The target is the copper resistance protein CopZ from Eubacteriales.

Target sequence: MFKITVDVDGMQCGMCENHVNEAVRGAFPVKKVSSSHSKKQTVIITEQDIDEQELKAVIDGTGYESGAVKKEPYEKKGLFGFMK

Starting nanobody binder, numbered sequentially like the target: EVQLVESGGGLVQPGRSLTLSCAASGFTFDDYDDGWYRQAPGKQRELVAAIDDRRIYYADSVKGRFTISRDNAKNSIYLQMNSLRPEDTALYYCARAVERIFEPPKYYWGQGTQVTVSS

Predicted starting complex, target first:
């Protein structure tokens, strides 16, 4: 799985966050997406890799401004956090 | 209101079996980590078994004797305990971890069901 973090400027509240989340869900087969206006970020958990330029275009299409994109391997820990 | 409720505990003789059940309610649809913990008096709570959509874990002390499973359609988590020993005596808790992206995971616990293994 991948964790993709996108800087997003212009979100002001929870409605803005949900607008970005729904645009991403509608465009890509993501496992989880969440946005924070206070952190100015959208974070995506996905099993399939997502093209950065397509992702930025979808977020920009909401009327907010996408910035830097960071991709990294992701594995949730949960109750398995003690495992190697 | 979210809730985890355990059942199936009791008093049994060594070598016998029990099945614990955990009913989850009030949770939204999501991918959860579920598990069973136990705590004997005066001891620390320990993870016995855990399950998610890809992984299963067992503590070494129960491996080969206990089996965790879940039925997502029934929102239920199970622990089959075979070949029970006196050292398995404990209060058994169902637990669920919900991952959160911008916050630490949130952990939910049941109230526990007592398992007592004695002659």

All structures and binding changes described here come from computation, not from experiment.

## Mutant 1

The binder's Arg55 (CDR2) forms a salt bridge with target Glu75 and contacts Lys76 and Phe80, while its Ile101 (CDR3) rests on target strand residues Lys32, Ser34 and Val43. What do R55V and I101H do?

Prediction: The modelled interaction gets weaker, with no reliable pose. Losing the charge pair or putting polar histidine against Val43 could be responsible. The starting design remains the incumbent, the best so far.

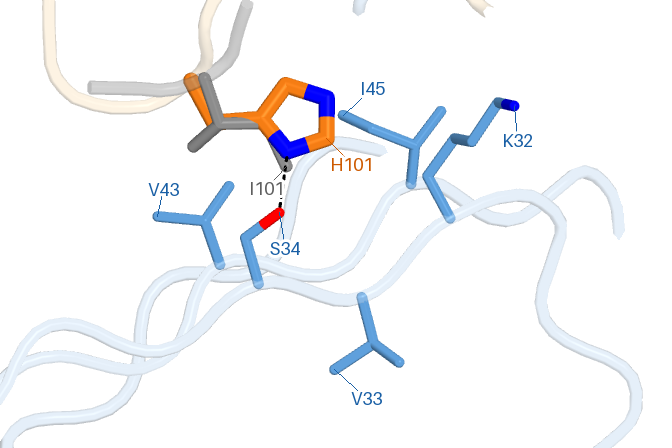
I101H beside target Lys32, Ser34 and Val43, with the old side chain gray, the new one orange and target residues blue. Here and below, any dashes link polar atoms that lie close in one sampled model; only those that persist from model to model count as bonds in the text.

## Mutant 2

In the binder's CDR1, Asp31 pairs with target Lys31 and Lys76, and Asp34 grazes target Leu79. How do D31Q and D34W fare?

Prediction: This is a poorer predicted binder, and its placement is uncertain. Removing two negative charges may reduce attraction to a lysine-rich surface.

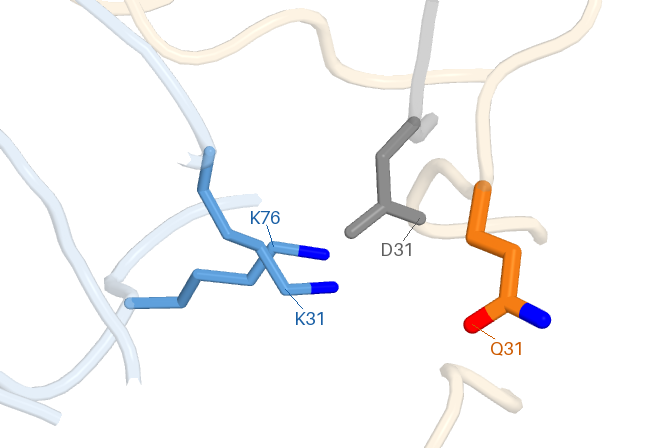
D31Q with target Lys31 and Lys76.

## Mutant 3

D31E lengthens the acid facing those two lysines, and I101D puts a charge where the binder meets target Lys32, Ser34 and Val43. What follows?

Prediction: By the model, the mutant is less likely to bind, and no clear pose emerges. Aspartate may sacrifice nonpolar packing, though glutamate's extra length could also matter.

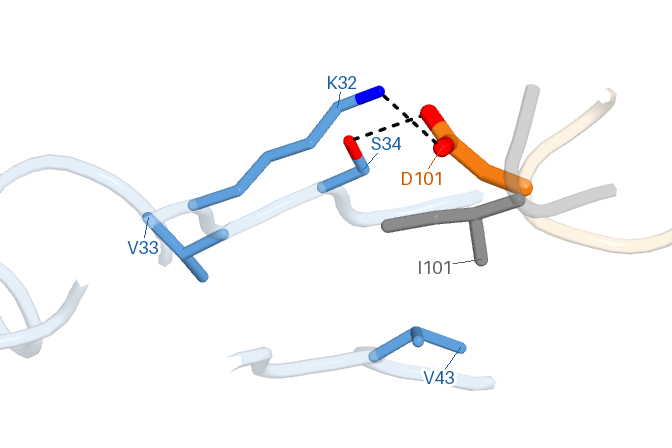
I101D with target Lys32, Ser34 and Val43.

## Mutant 4

Binder Asp53 (CDR2) makes a salt bridge to target Lys31, while binder Asp34 only brushes target Leu79. What comes of D34T and D53F?

Prediction: The modelled interaction is about as strong as before, so the incumbent stays. The pose shifts, with Phe53 against target Lys76 and Thr34 just reaching target Phe80. New contacts, including a hydrogen bond from binder Glu99 to target Tyr74, may offset those lost.

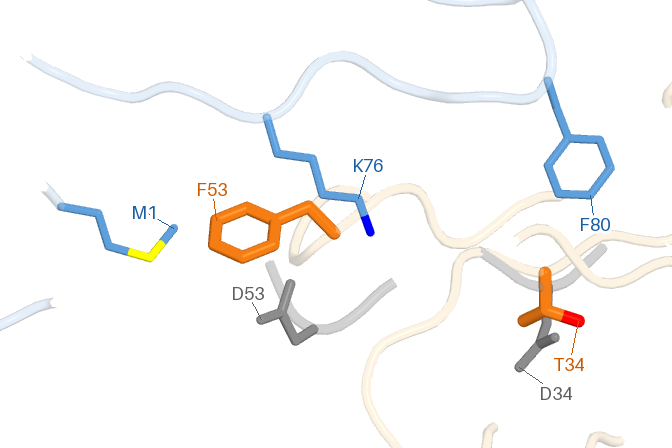
D53F and D34T with target Met1, Lys76 and Phe80, the old binder overlaid on the new pose.

## Mutant 5

Binder Phe102 (CDR3) lies across target Ser34, Ser35, Ser36, Lys39, Gln41 and Val43. Binder Arg54 (CDR2) scarcely reaches target Met1. What would you expect from R54V with F102I?

Prediction: A far poorer predicted binder results, with no dependable placement. Branched isoleucine probably cannot cover these strands as a flat ring does, although its effect is not isolated.

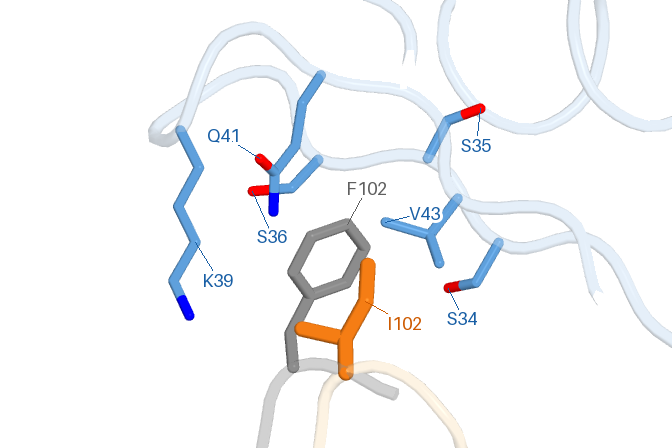
F102I with target Ser34 to Ser36, Lys39, Gln41 and Val43.

## Mutant 6

Binder Tyr57 (CDR2) leans on Phe80 and Phe82 in a helical stretch of the target. What if Y57I accompanies F102S, which sets a serine opposite the target's serines?

Prediction: The modelled interaction gets much weaker, and the pose is unresolved. Two aromatic rings are gone, and a small hydroxyl-bearing side chain presumably cannot replace phenylalanine's broad contact.

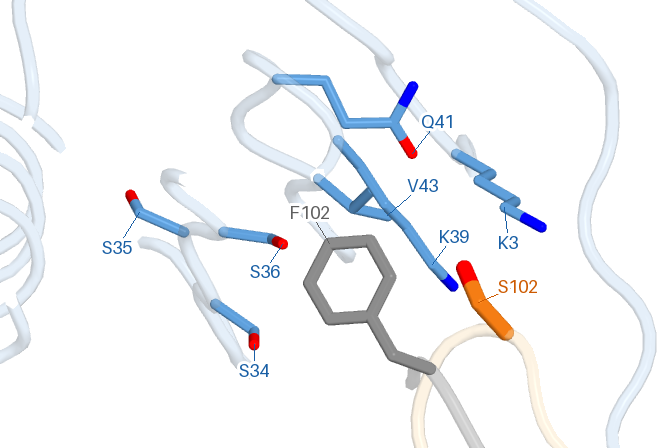
F102S with target Ser34 to Ser36, Lys39, Gln41 and Val43.

## Mutant 7

In the binder's CDR3, Val98 has no steady partner, while Tyr107 hydrogen-bonds to the target's Gly78 backbone and touches Leu79. Do V98D and Y107F help or hurt?

Prediction: The mutant is more likely to bind, by the model, and becomes the incumbent. Asp98 forms a salt bridge with target Lys32. Phe107 loses the hydrogen bond but stays against target Leu79. The added charge pair plausibly outweighs that loss and some lost packing elsewhere.

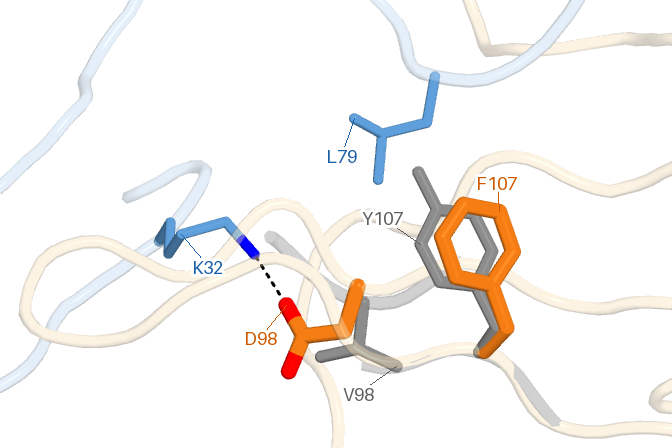
Y107F and V98D with target Lys32 and Leu79, the old binder overlaid on the new pose.

## Mutant 8

The incumbent's Ala50 (CDR2) skims target Phe80, Gly81 and Phe82, and its Asp53 pairs with target Lys31. How does it respond to A50K and D53N?

Prediction: Predicted binding weakens. Lys50 lies against target Phe80, but Asn53 hardly reaches Lys31. Giving up a salt bridge while placing a charge beside nonpolar rings looks like an unfavorable trade.

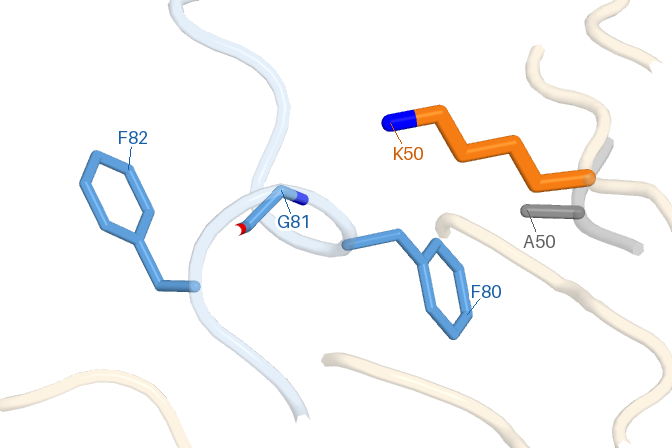
A50K with target Phe80, Gly81 and Phe82.

## Mutant 9

Binder Arg55 now rests on target Phe82, and binder Ala95 (CDR3) on target Phe80. What happens with the hydrophobic substitutions R55I and A95F?

Prediction: They give a poorer predicted binder. Ile55 has no lasting contact, while Phe95 meets target Leu79 and Met83. Salt bridges also appear elsewhere, so the contacts do not readily explain the decline.

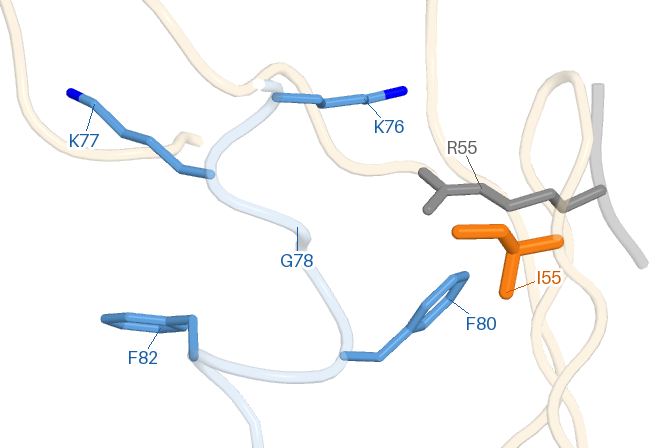
R55I with target Lys76, Phe80 and Phe82.

## Mutant 10

Binder Asp34 lightly touches target Phe80. What is the effect of D34R together with R55Y, which offers a ring where arginine meets target Phe82?

Prediction: Binding becomes far less likely, by the model, with no trustworthy pose. Reversing a charge in the acidic CDR1 may work against the target's lysines, and losing Arg55 may contribute.

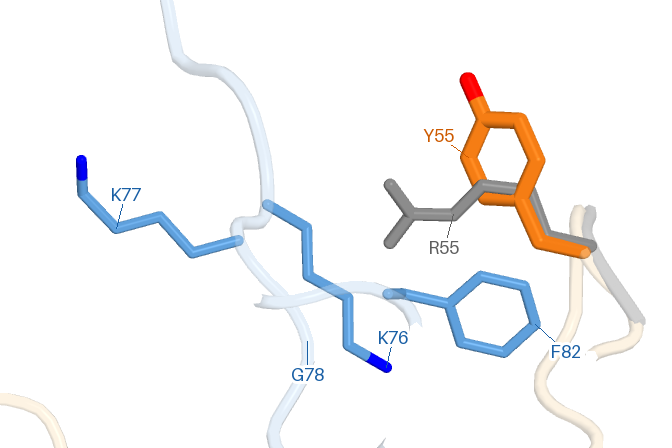
R55Y with target Lys76, Lys77, Gly78 and Phe82, the mutant overlaid on the earlier design's pose.

## Mutant 11

Binder Asp31 contacts target Lys31 and pairs with Lys76. Binder Glu99 (CDR3) hydrogen-bonds to the target's Gly78 backbone and touches Leu79. Where do D31R and E99D lead?

Prediction: The modelled interaction gets much weaker, leaving the new contacts uncertain. Arginine may repel the lysines, and the shorter aspartate may fall short of the backbone.

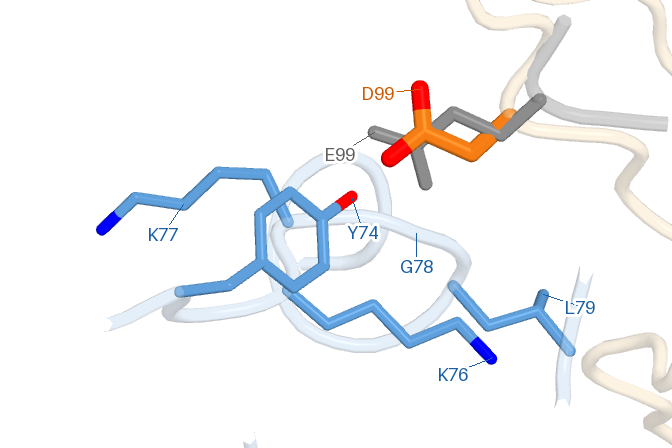
E99D with target Tyr74 and Lys76 to Leu79.

## Mutant 12

E99Q keeps the length of the side chain reaching target Gly78, and I101M keeps a nonpolar group by target Lys32, Ser34 and Val43. How does this pair compare?

Prediction: It makes a much poorer predicted binder that cannot be placed reliably. The charge of Glu99, the branched shape of Ile101, or both may be needed.

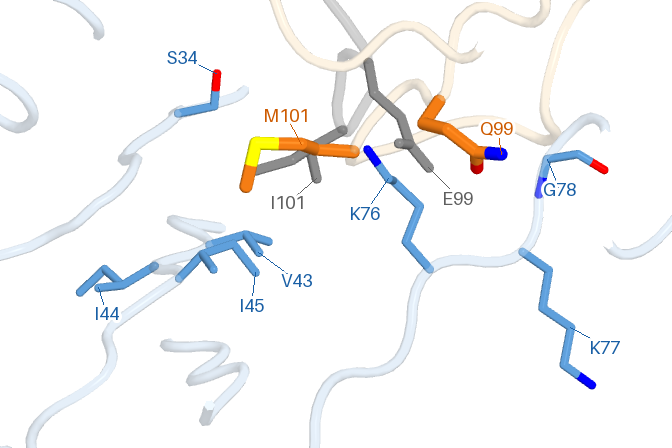
E99Q and I101M with target Ser34, Val43, Ile45 and Lys76 to Gly78.

## Mutant 13

A50P alters the binder residue skimming target Phe80 to Phe82, and F102L replaces the ring covering target Ser34 to Ser36. What is your guess?

Prediction: By the model, this mutant is far less likely to bind, and its pose is unclear. Proline may distort the binder's backbone, but every mutant lacking Phe102 has fallen sharply, suggesting that the ring matters.

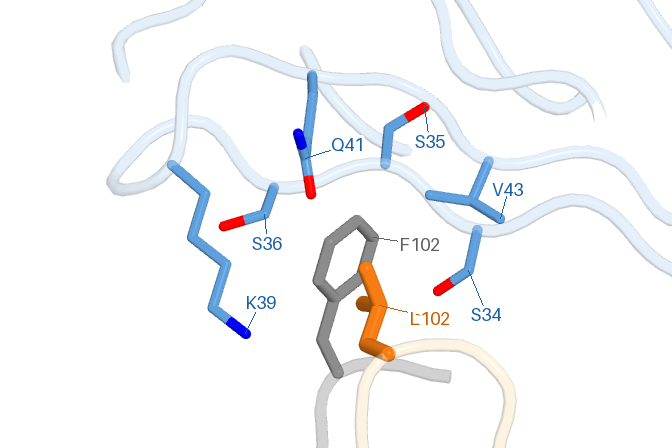
F102L with target Ser34 to Ser36, Lys39, Gln41 and Val43.

## Mutant 14

Binder Phe29 (CDR1) grazes Arg25 on a target helix, and binder Ile51 (CDR2) brushes target Phe82. What do F29D and I51V bring?

Prediction: The modelled interaction gets stronger, and both substitutions join the incumbent. Asp29 forms salt bridges with target Arg25 and Lys32, while Val51 makes no steady contact. Binder Thr28 and Asp30 gain hydrogen bonds to target Arg25 and Lys31 respectively, though binder Asp31 loses its bridge to Lys76. The new acid probably anchors CDR1 on this basic patch.

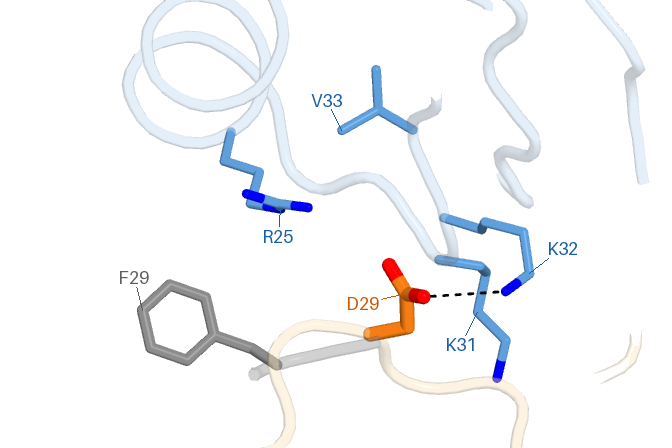
F29D with target Arg25, Lys31 and Lys32.

## Mutant 15

In the incumbent's CDR3, Ala97 touches target Leu79, and Phe107 now sits against target Phe82. What results from enlarging one and shrinking the other, with A97M and F107I?

Prediction: This is a better predicted binder and the new incumbent. Met97 takes over the contact with Phe82, while Ile107 has no regular partner. Flexible methionine may fit that ring better, but other contacts are lost, so the explanation is incomplete.

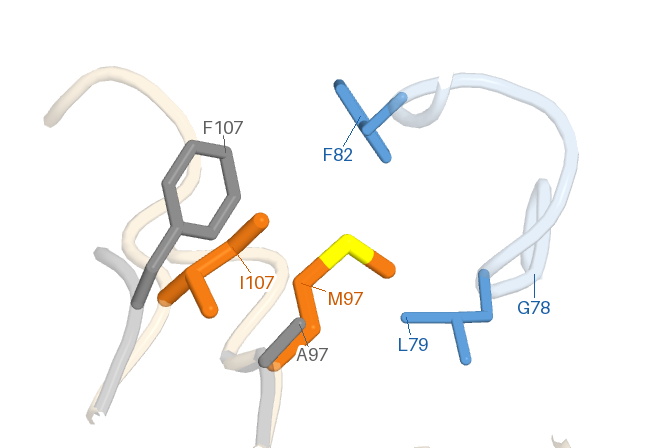
A97M and F107I with target Gly78, Leu79 and Phe82.

## Mutant 16

Binder Asp29 bridges target Arg25 and Lys32, and binder Ala50 now just reaches target Leu79. How do D29Y and A50M change things?

Prediction: Modelled binding weakens greatly. Met50 gains contact with target Phe80, but Tyr29 only grazes Arg25, and binder Thr28 and Asp30 lose hydrogen bonds. Loosening the CDR1 anchor is the likely cause, despite new salt bridges from neighboring aspartates.

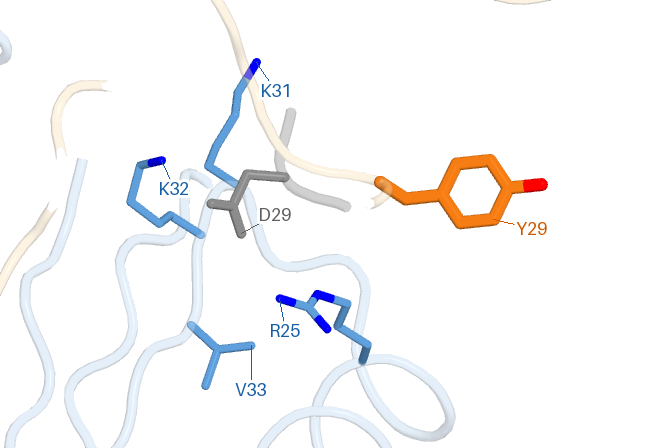
D29Y with target Arg25, Lys31 and Lys32.

## Mutant 17

Binder Asp31 now pairs with target Lys32 and contacts Lys31 and Lys76, while binder Gly35 (CDR1) has no steady contact. What about D31Y with G35W?

Prediction: The mutant is less likely to bind, by the model. Tyr31 touches those three lysines and target Ile45, and hydrogen-bonds to target Tyr74. Trp35 reaches target Leu79. The extra packing apparently does not repay the salt bridges lost at binder positions 31 and 53.

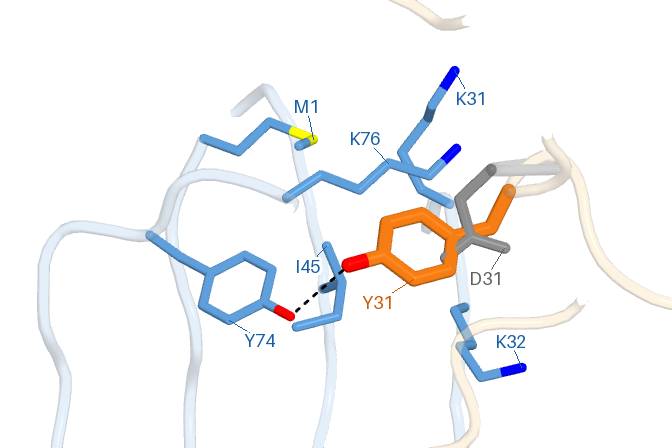
D31Y with target Lys31, Lys32, Ile45, Tyr74 and Lys76.

## What the predictions favor

The best design is mutant 15, a far better predicted binder than the start, with a confidently modelled interface. It carries F29D, I51V, A97M, V98D and Y107I.

Final sequence: EVQLVESGGGLVQPGRSLTLSCAASGFTDDDYDDGWYRQAPGKQRELVAAVDDRRIYYADSVKGRFTISRDNAKNSIYLQMNSLRPEDTALYYCARMDERIFEPPKIYWGQGTQVTVSS

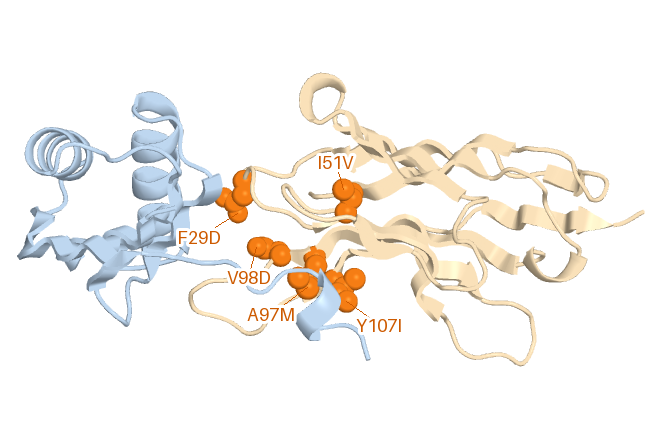
The final complex, with the target pale blue, the binder pale orange and side chains that differ from the start as orange spheres.

Substitutions always come in pairs here, so each position's role is an inference. The predictions favor acids facing the target's Arg25, Lys31, Lys32 and Lys76, supplied by binder aspartates 29, 30, 31, 33, 53 and 98. In CDR3, they favor aromatic Phe102 and branched, nonpolar Ile101 on the target's strands, Glu99 reaching the backbone of target Lys77 and Gly78, and flexible Met97 against target Phe82.

They argue against replacing binder Asp29, Asp31, Arg55, Glu99, Ile101 or Phe102, and against adding positive charge. Extra bulk at binder positions 34, 35, 50 or 95 also accompanies weaker predicted binding, even where it adds contacts.